# Editing an antibody Fv against a DUF5071 protein

The target is a DUF5071 domain-containing protein from Clostridia: MTSLRDLIPKHKFDNSTIDQLCKLIDNEIEPIIFDLLKWLQDYNWPIAKDILPVVVLHQSIAMPHILTILQGNDIMWKYWVIKLMIPYLIYPNKQLVKSELERLSSLEIINEDIREIVNLSKDSLHFTIPDKHN

The starting Fv, numbered sequentially along each of its heavy (HC) and light (LC) chains: VH: QVQLQQPGAELVKPGASVKLSCKASGYDITSNDLNWVKQRPGQGLEWIGNIHPSLGIVNYNERFKSKATLTVDTSSSTAYMQLSSLTSDDSAVYYCARASSFPTPKYYWGQGTLVTVSA VL: EIVMTQAAPSVPVTPGESVSISCRSSKSLLYSDGDNYLYWFLQRPGQSPQLLIYRASDRASGVPDRFSGSGSGTAFTLRISRVEAEDVGVYYCLQDLELPYTFGAGTKLELK

Nothing here is measured; all structures and effects on binding are computed predictions.

## HC L34M

Q: HC L34, in CDR-H1, has no lasting contact with the target. Is the methionine mutant at least as good as the starting design, our incumbent?

A: Yes, it is predicted to roughly match it. Methionine makes no lasting contact either, so this conservative edit probably leaves the interface alone. The incumbent stays.

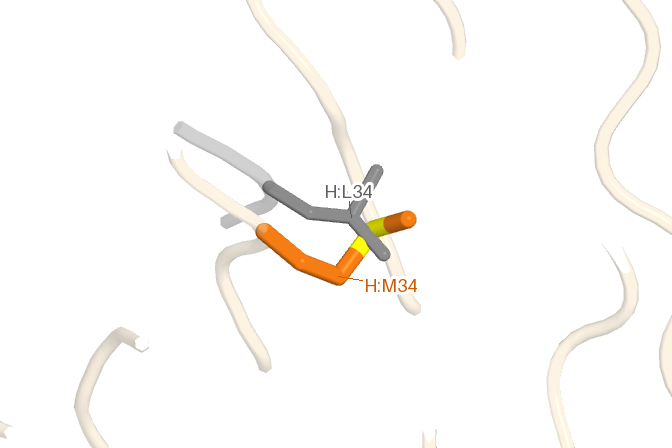
HC L34M, with the old side chain gray and the new one orange; target residues, blue in other close-ups, are too distant to appear. Each close-up shows one of several predicted models, with close polar atoms joined by dashes; only those that persist from model to model count as bonds in the text.

## LC D96K

Q: LC D96, in CDR-L3, lies against target K12 and forms a salt bridge with it. True or false: lysine here would boost affinity.

A: False; predicted affinity drops sharply. The new lysine puts a positive charge beside target K12. Although HC D33 gains a salt bridge to K12, trading attraction for repulsion likely costs more.

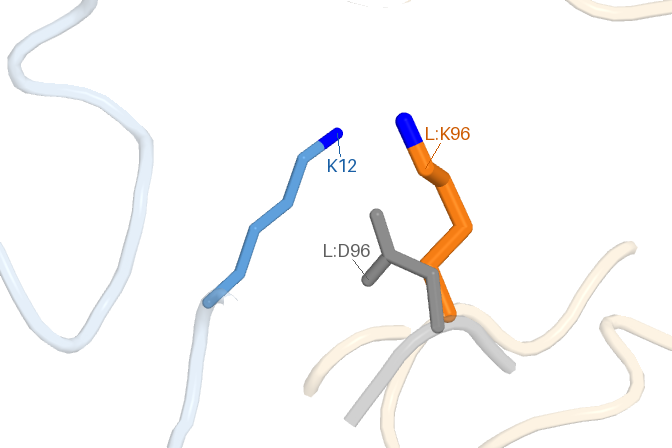
LC D96K with target K12.

## LC Y37I

Q: LC Y37, in CDR-L1, rests against target P46. How does isoleucine here change binding?

A: It erodes predicted binding. Isoleucine touches target F13 instead of P46, and LC R55 loses its hydrogen bond to the backbone of target N44. Aromatic rings sit well against proline, and the shorter, branched side chain may be unable to fill that role.

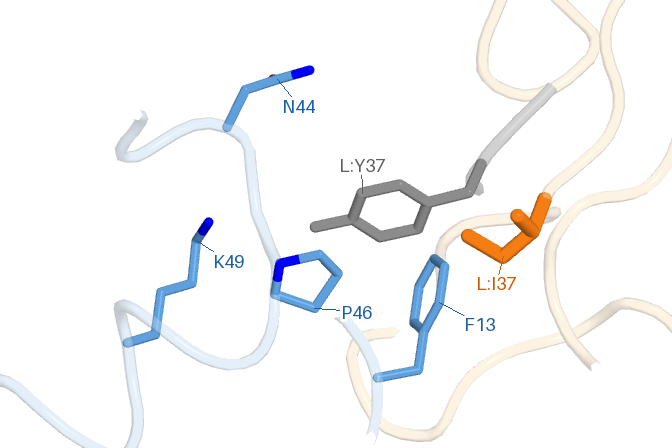
LC Y37I with target F13, N44, P46 and K49.

## HC S54R/P105D

Q: HC S54, in CDR-H2, has a backbone hydrogen bond with target K38, while HC P105, in CDR-H3, grazes target N44. Does S54R/P105D enhance affinity over the incumbent?

A: No, modelled affinity is diminished. The arginine lies along target K38, Q41 and W77, hydrogen-bonding to Q41 and forming a salt bridge with target D74. The aspartate hydrogen-bonds to target N44. However, HC T30, H52 and L55 lose contacts with target Q41, W39 and D35, respectively. These losses may outweigh the gains, but neither edit can be blamed alone.

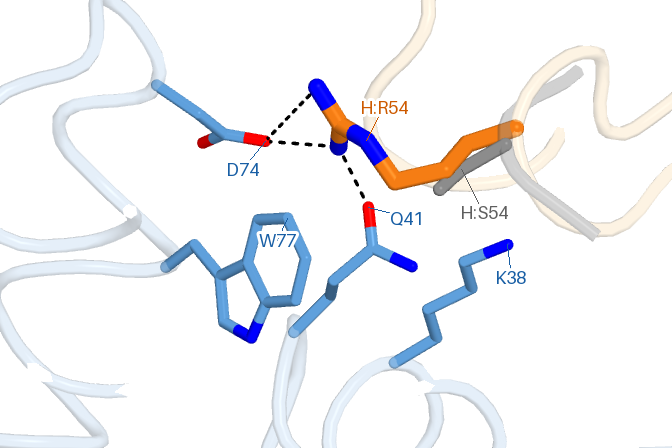
HC S54R with target K38, Q41, D74 and W77.

## LC D96L

Q: LC D96 pairs its negative charge with target K12. Does the leucine mutant hold onto the target as well as the incumbent does?

A: No, it is expected to hold on less well. Leucine finds no stable partner, and LC L99 loses touch with target H11. Losing the charge pair is the likely cause, even though HC D33 again bridges to target K12.

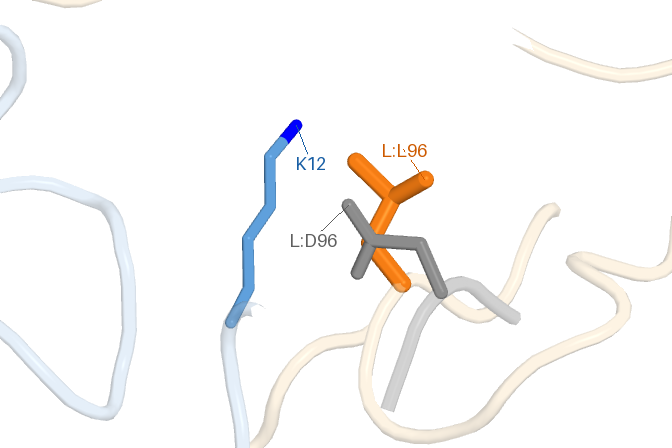
LC D96L with target K12.

## LC Y37F/D96Y

Q: LC Y37 contacts target P46, and LC D96 bridges to target K12. Is Y37F/D96Y likely to hurt the interaction?

A: Yes, the predicted loss is large. Phenylalanine keeps target P46 and adds F13, while the new tyrosine offers target K12 a hydrogen bond in place of the salt bridge. The earlier LC D96 mutants make that exchange the likelier cause, though the two edits are not separated.

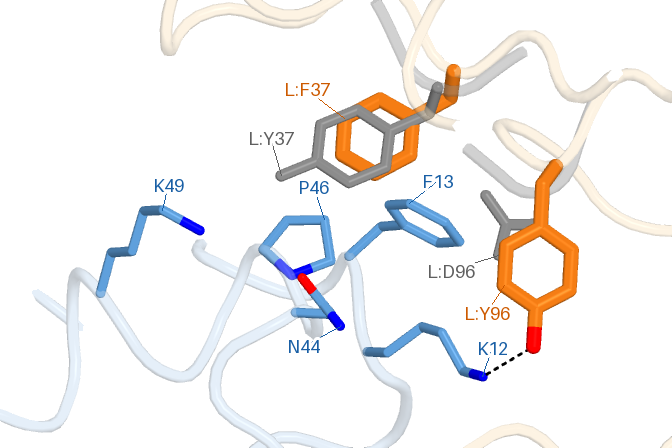
LC Y37F/D96Y with target K12, F13, N44, P46 and K49.

## LC Y31W

Q: LC Y31, in CDR-L1, leans on target P46. Is the tryptophan mutant at least as good as the incumbent?

A: Yes, and it is predicted to surpass it. Tryptophan keeps target P46 and also reaches F13, so its larger ring system probably buries more nonpolar surface. Elsewhere, HC D28 gains contact with target D74, and some other contacts lapse. LC Y31W is carried forward in the new incumbent.

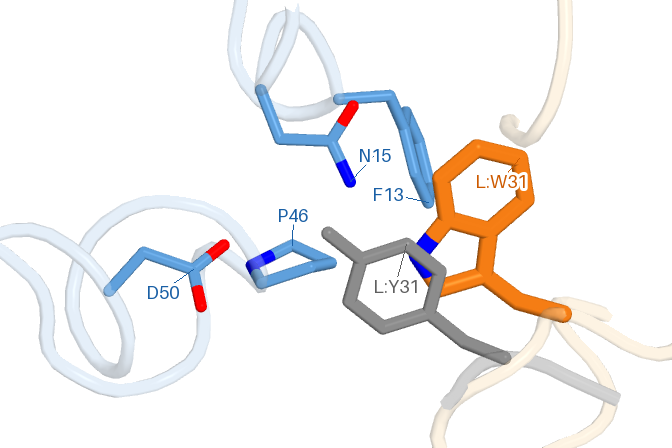
LC Y31W with target F13, N15, P46 and D50.

## HC I57W

Q: In the incumbent, HC I57 of CDR-H2 sits against target W39. True or false: tryptophan here would raise affinity.

A: False; computed affinity goes down. Despite its size, the new side chain only brushes target W39. The compact isoleucine may simply fit this spot better.

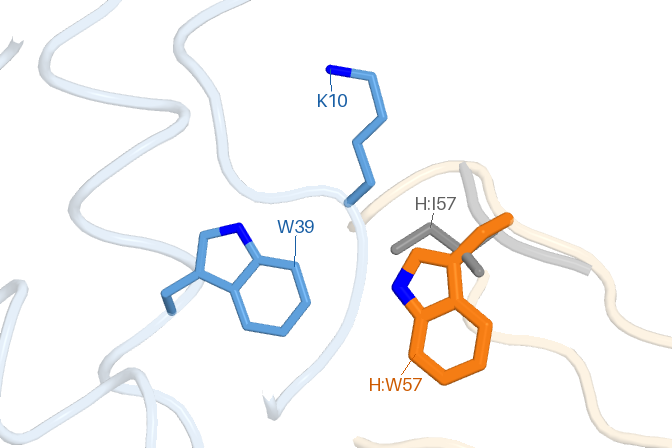
HC I57W with target K10 and W39.

## HC S54G/Y108R

Q: HC S54 now hydrogen-bonds to target Q41 besides its backbone bond with K38. HC Y108, in CDR-H3, has no persistent target contact. What does S54G/Y108R do to binding?

A: It severely erodes predicted binding. Glycine loses those bonds and only skims target K38, while arginine finds no lasting partner. HC N32 also loses its hold on target D42 and W45. The lost bonds or altered loop shapes could be responsible, and each edit's share is unknown.

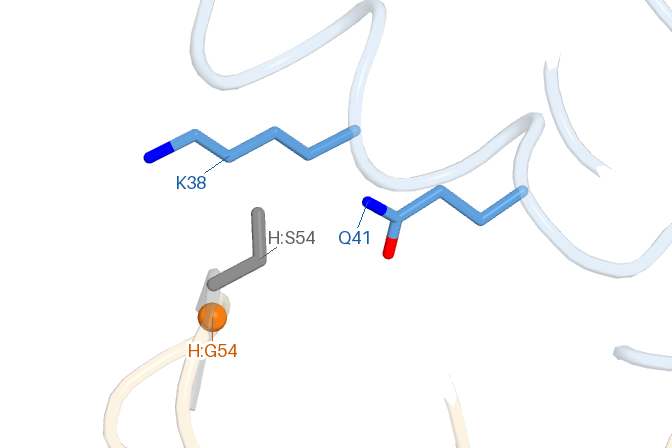
HC S54G with target K38 and Q41.

## HC Y108S

Q: HC Y108 does not consistently touch the target. Does serine here enhance affinity over the incumbent?

A: No, predicted affinity is diminished. Serine makes no lasting contact either, so direct contacts do not explain the result. HC N32 loses target W45 and HC S100 settles against target M76, hinting that the tyrosine helps position the loops.

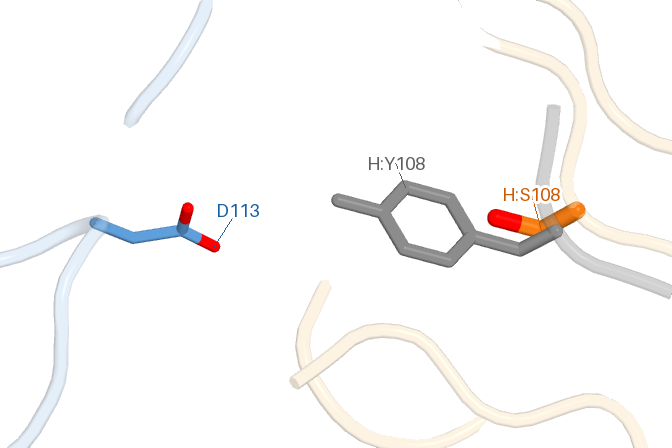
HC Y108S with target D113.

## HC S100R

Q: HC S100, in CDR-H3, only lightly touches target M76. Does the arginine mutant hold on as well as the incumbent?

A: Yes, about as well in the prediction. Arginine reaches target D113 and forms a salt bridge, but the cost of immobilizing and desolvating a long, charged side chain may cancel the benefit. The edit is not kept.

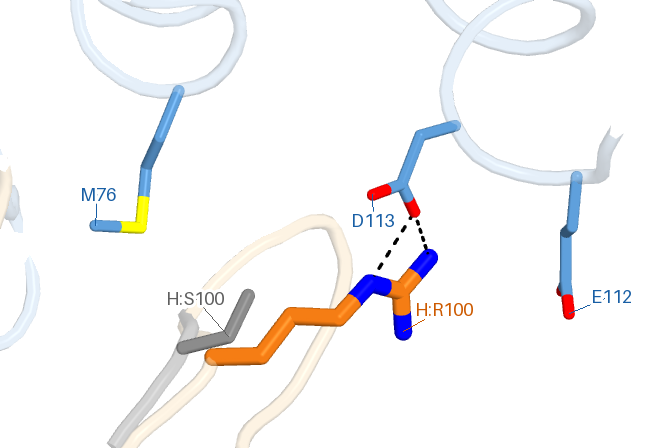
HC S100R with target M76, E112 and D113.

## LC D96N

Q: LC D96 retains its salt bridge to target K12 in the incumbent. Is asparagine here likely to hurt the interaction?

A: Yes, it is predicted to hurt. Asparagine hydrogen-bonds to target K12 and has nearly the shape of aspartate, but it is neutral. This close comparison suggests that the charge itself matters.

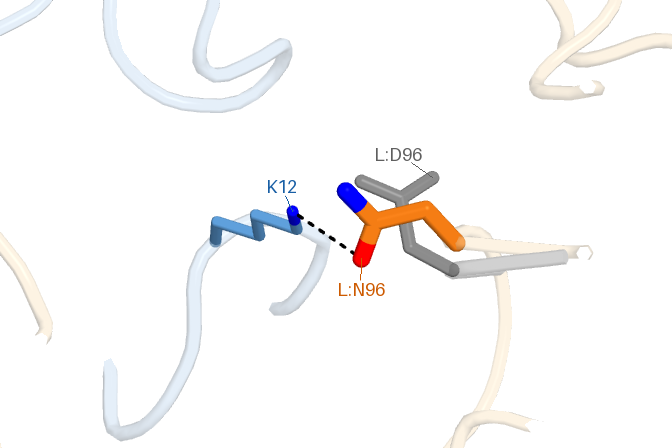
LC D96N with target K12.

## HC F102L/LC L97R

Q: HC F102, in CDR-H3, contacts target I75, M76, Y79, D113 and E116. LC L97, in CDR-L3, touches target F13. Is HC F102L/LC L97R at least as good as the incumbent?

A: Yes, its predicted binding is stronger. Leucine keeps target M76, Y79 and D113, arginine still lies against target F13, and HC S101 gains a backbone hydrogen bond with target W80. The smaller leucine may let CDR-H3 settle closer, but neither edit can take the credit alone. Both join the incumbent.

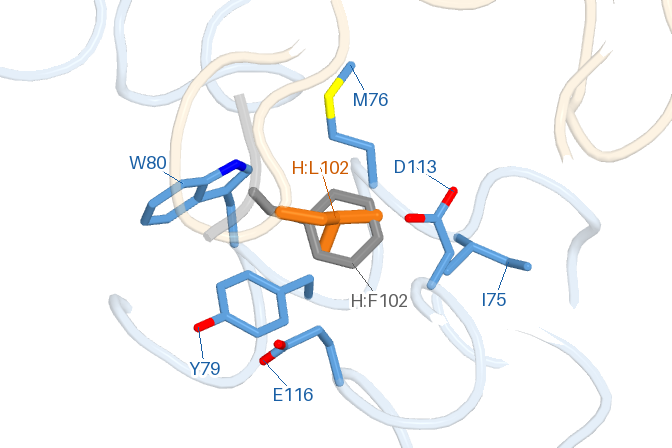
HC F102L with target I75, M76, Y79, W80, D113 and E116.

## HC S54I

Q: HC S54 still has its hydrogen bonds with target K38 and Q41. True or false: isoleucine here would boost affinity.

A: False; modelled affinity stays about level. Isoleucine gives up those bonds and nestles against target K38, Q41 and W77, while HC D28 and S31 lose contact with target D74. The added packing may just offset the losses. The incumbent keeps its serine.

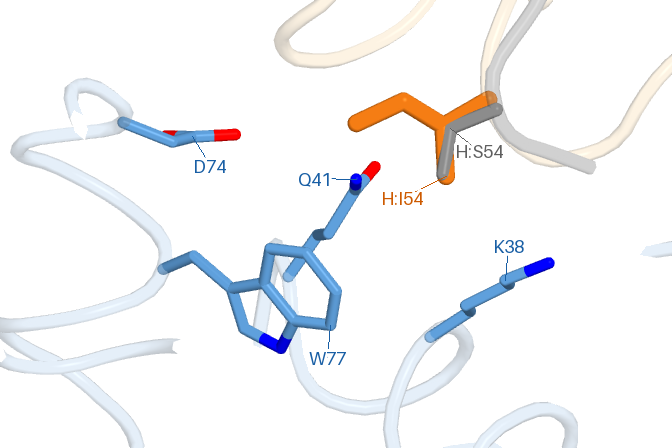
HC S54I with target K38, Q41, D74 and W77.

## The final design

The best design combines HC F102L with LC Y31W/L97R. It is predicted to bind far better than the start, and its interface is modelled with confidence.

Its sequence: VH: QVQLQQPGAELVKPGASVKLSCKASGYDITSNDLNWVKQRPGQGLEWIGNIHPSLGIVNYNERFKSKATLTVDTSSSTAYMQLSSLTSDDSAVYYCARASSLPTPKYYWGQGTLVTVSA VL: EIVMTQAAPSVPVTPGESVSISCRSSKSLLWSDGDNYLYWFLQRPGQSPQLLIYRASDRASGVPDRFSGSGSGTAFTLRISRVEAEDVGVYYCLQDRELPYTFGAGTKLELK

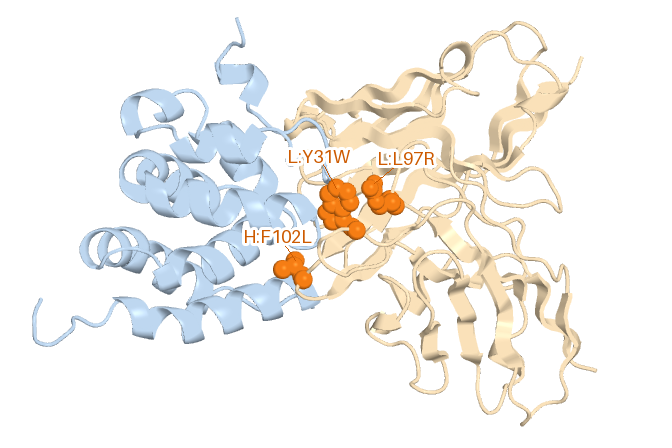
The final complex, with the target pale blue, the binder pale orange and the side chains that differ from the start as orange spheres.

## What this target wants

The predictions favor a negative charge at LC 96, facing target K12, and aromatic side chains over target F13 and P46, with tryptophan at LC 31 and tyrosine at LC 37. They also favor, as a pair, leucine at HC 102 against target M76 and Y79 and arginine at LC 97 against target F13.

Isoleucine suits HC 57 beside target W39, while HC 54 accepts either a hydrogen-bonding serine or a close-fitting isoleucine. HC N32, H52 and S101 supply modelled hydrogen bonds around target Q41, D42 and N44, although no mutant tests them directly.

The predictions argue against neutralizing or reversing the charge of LC D96, removing the ring at LC 37, placing tryptophan at HC 57, or replacing HC Y108 merely because it lacks target contacts. Nor do they reward extra contacts automatically: neither mutant whose new arginine forms a salt bridge improves predicted binding.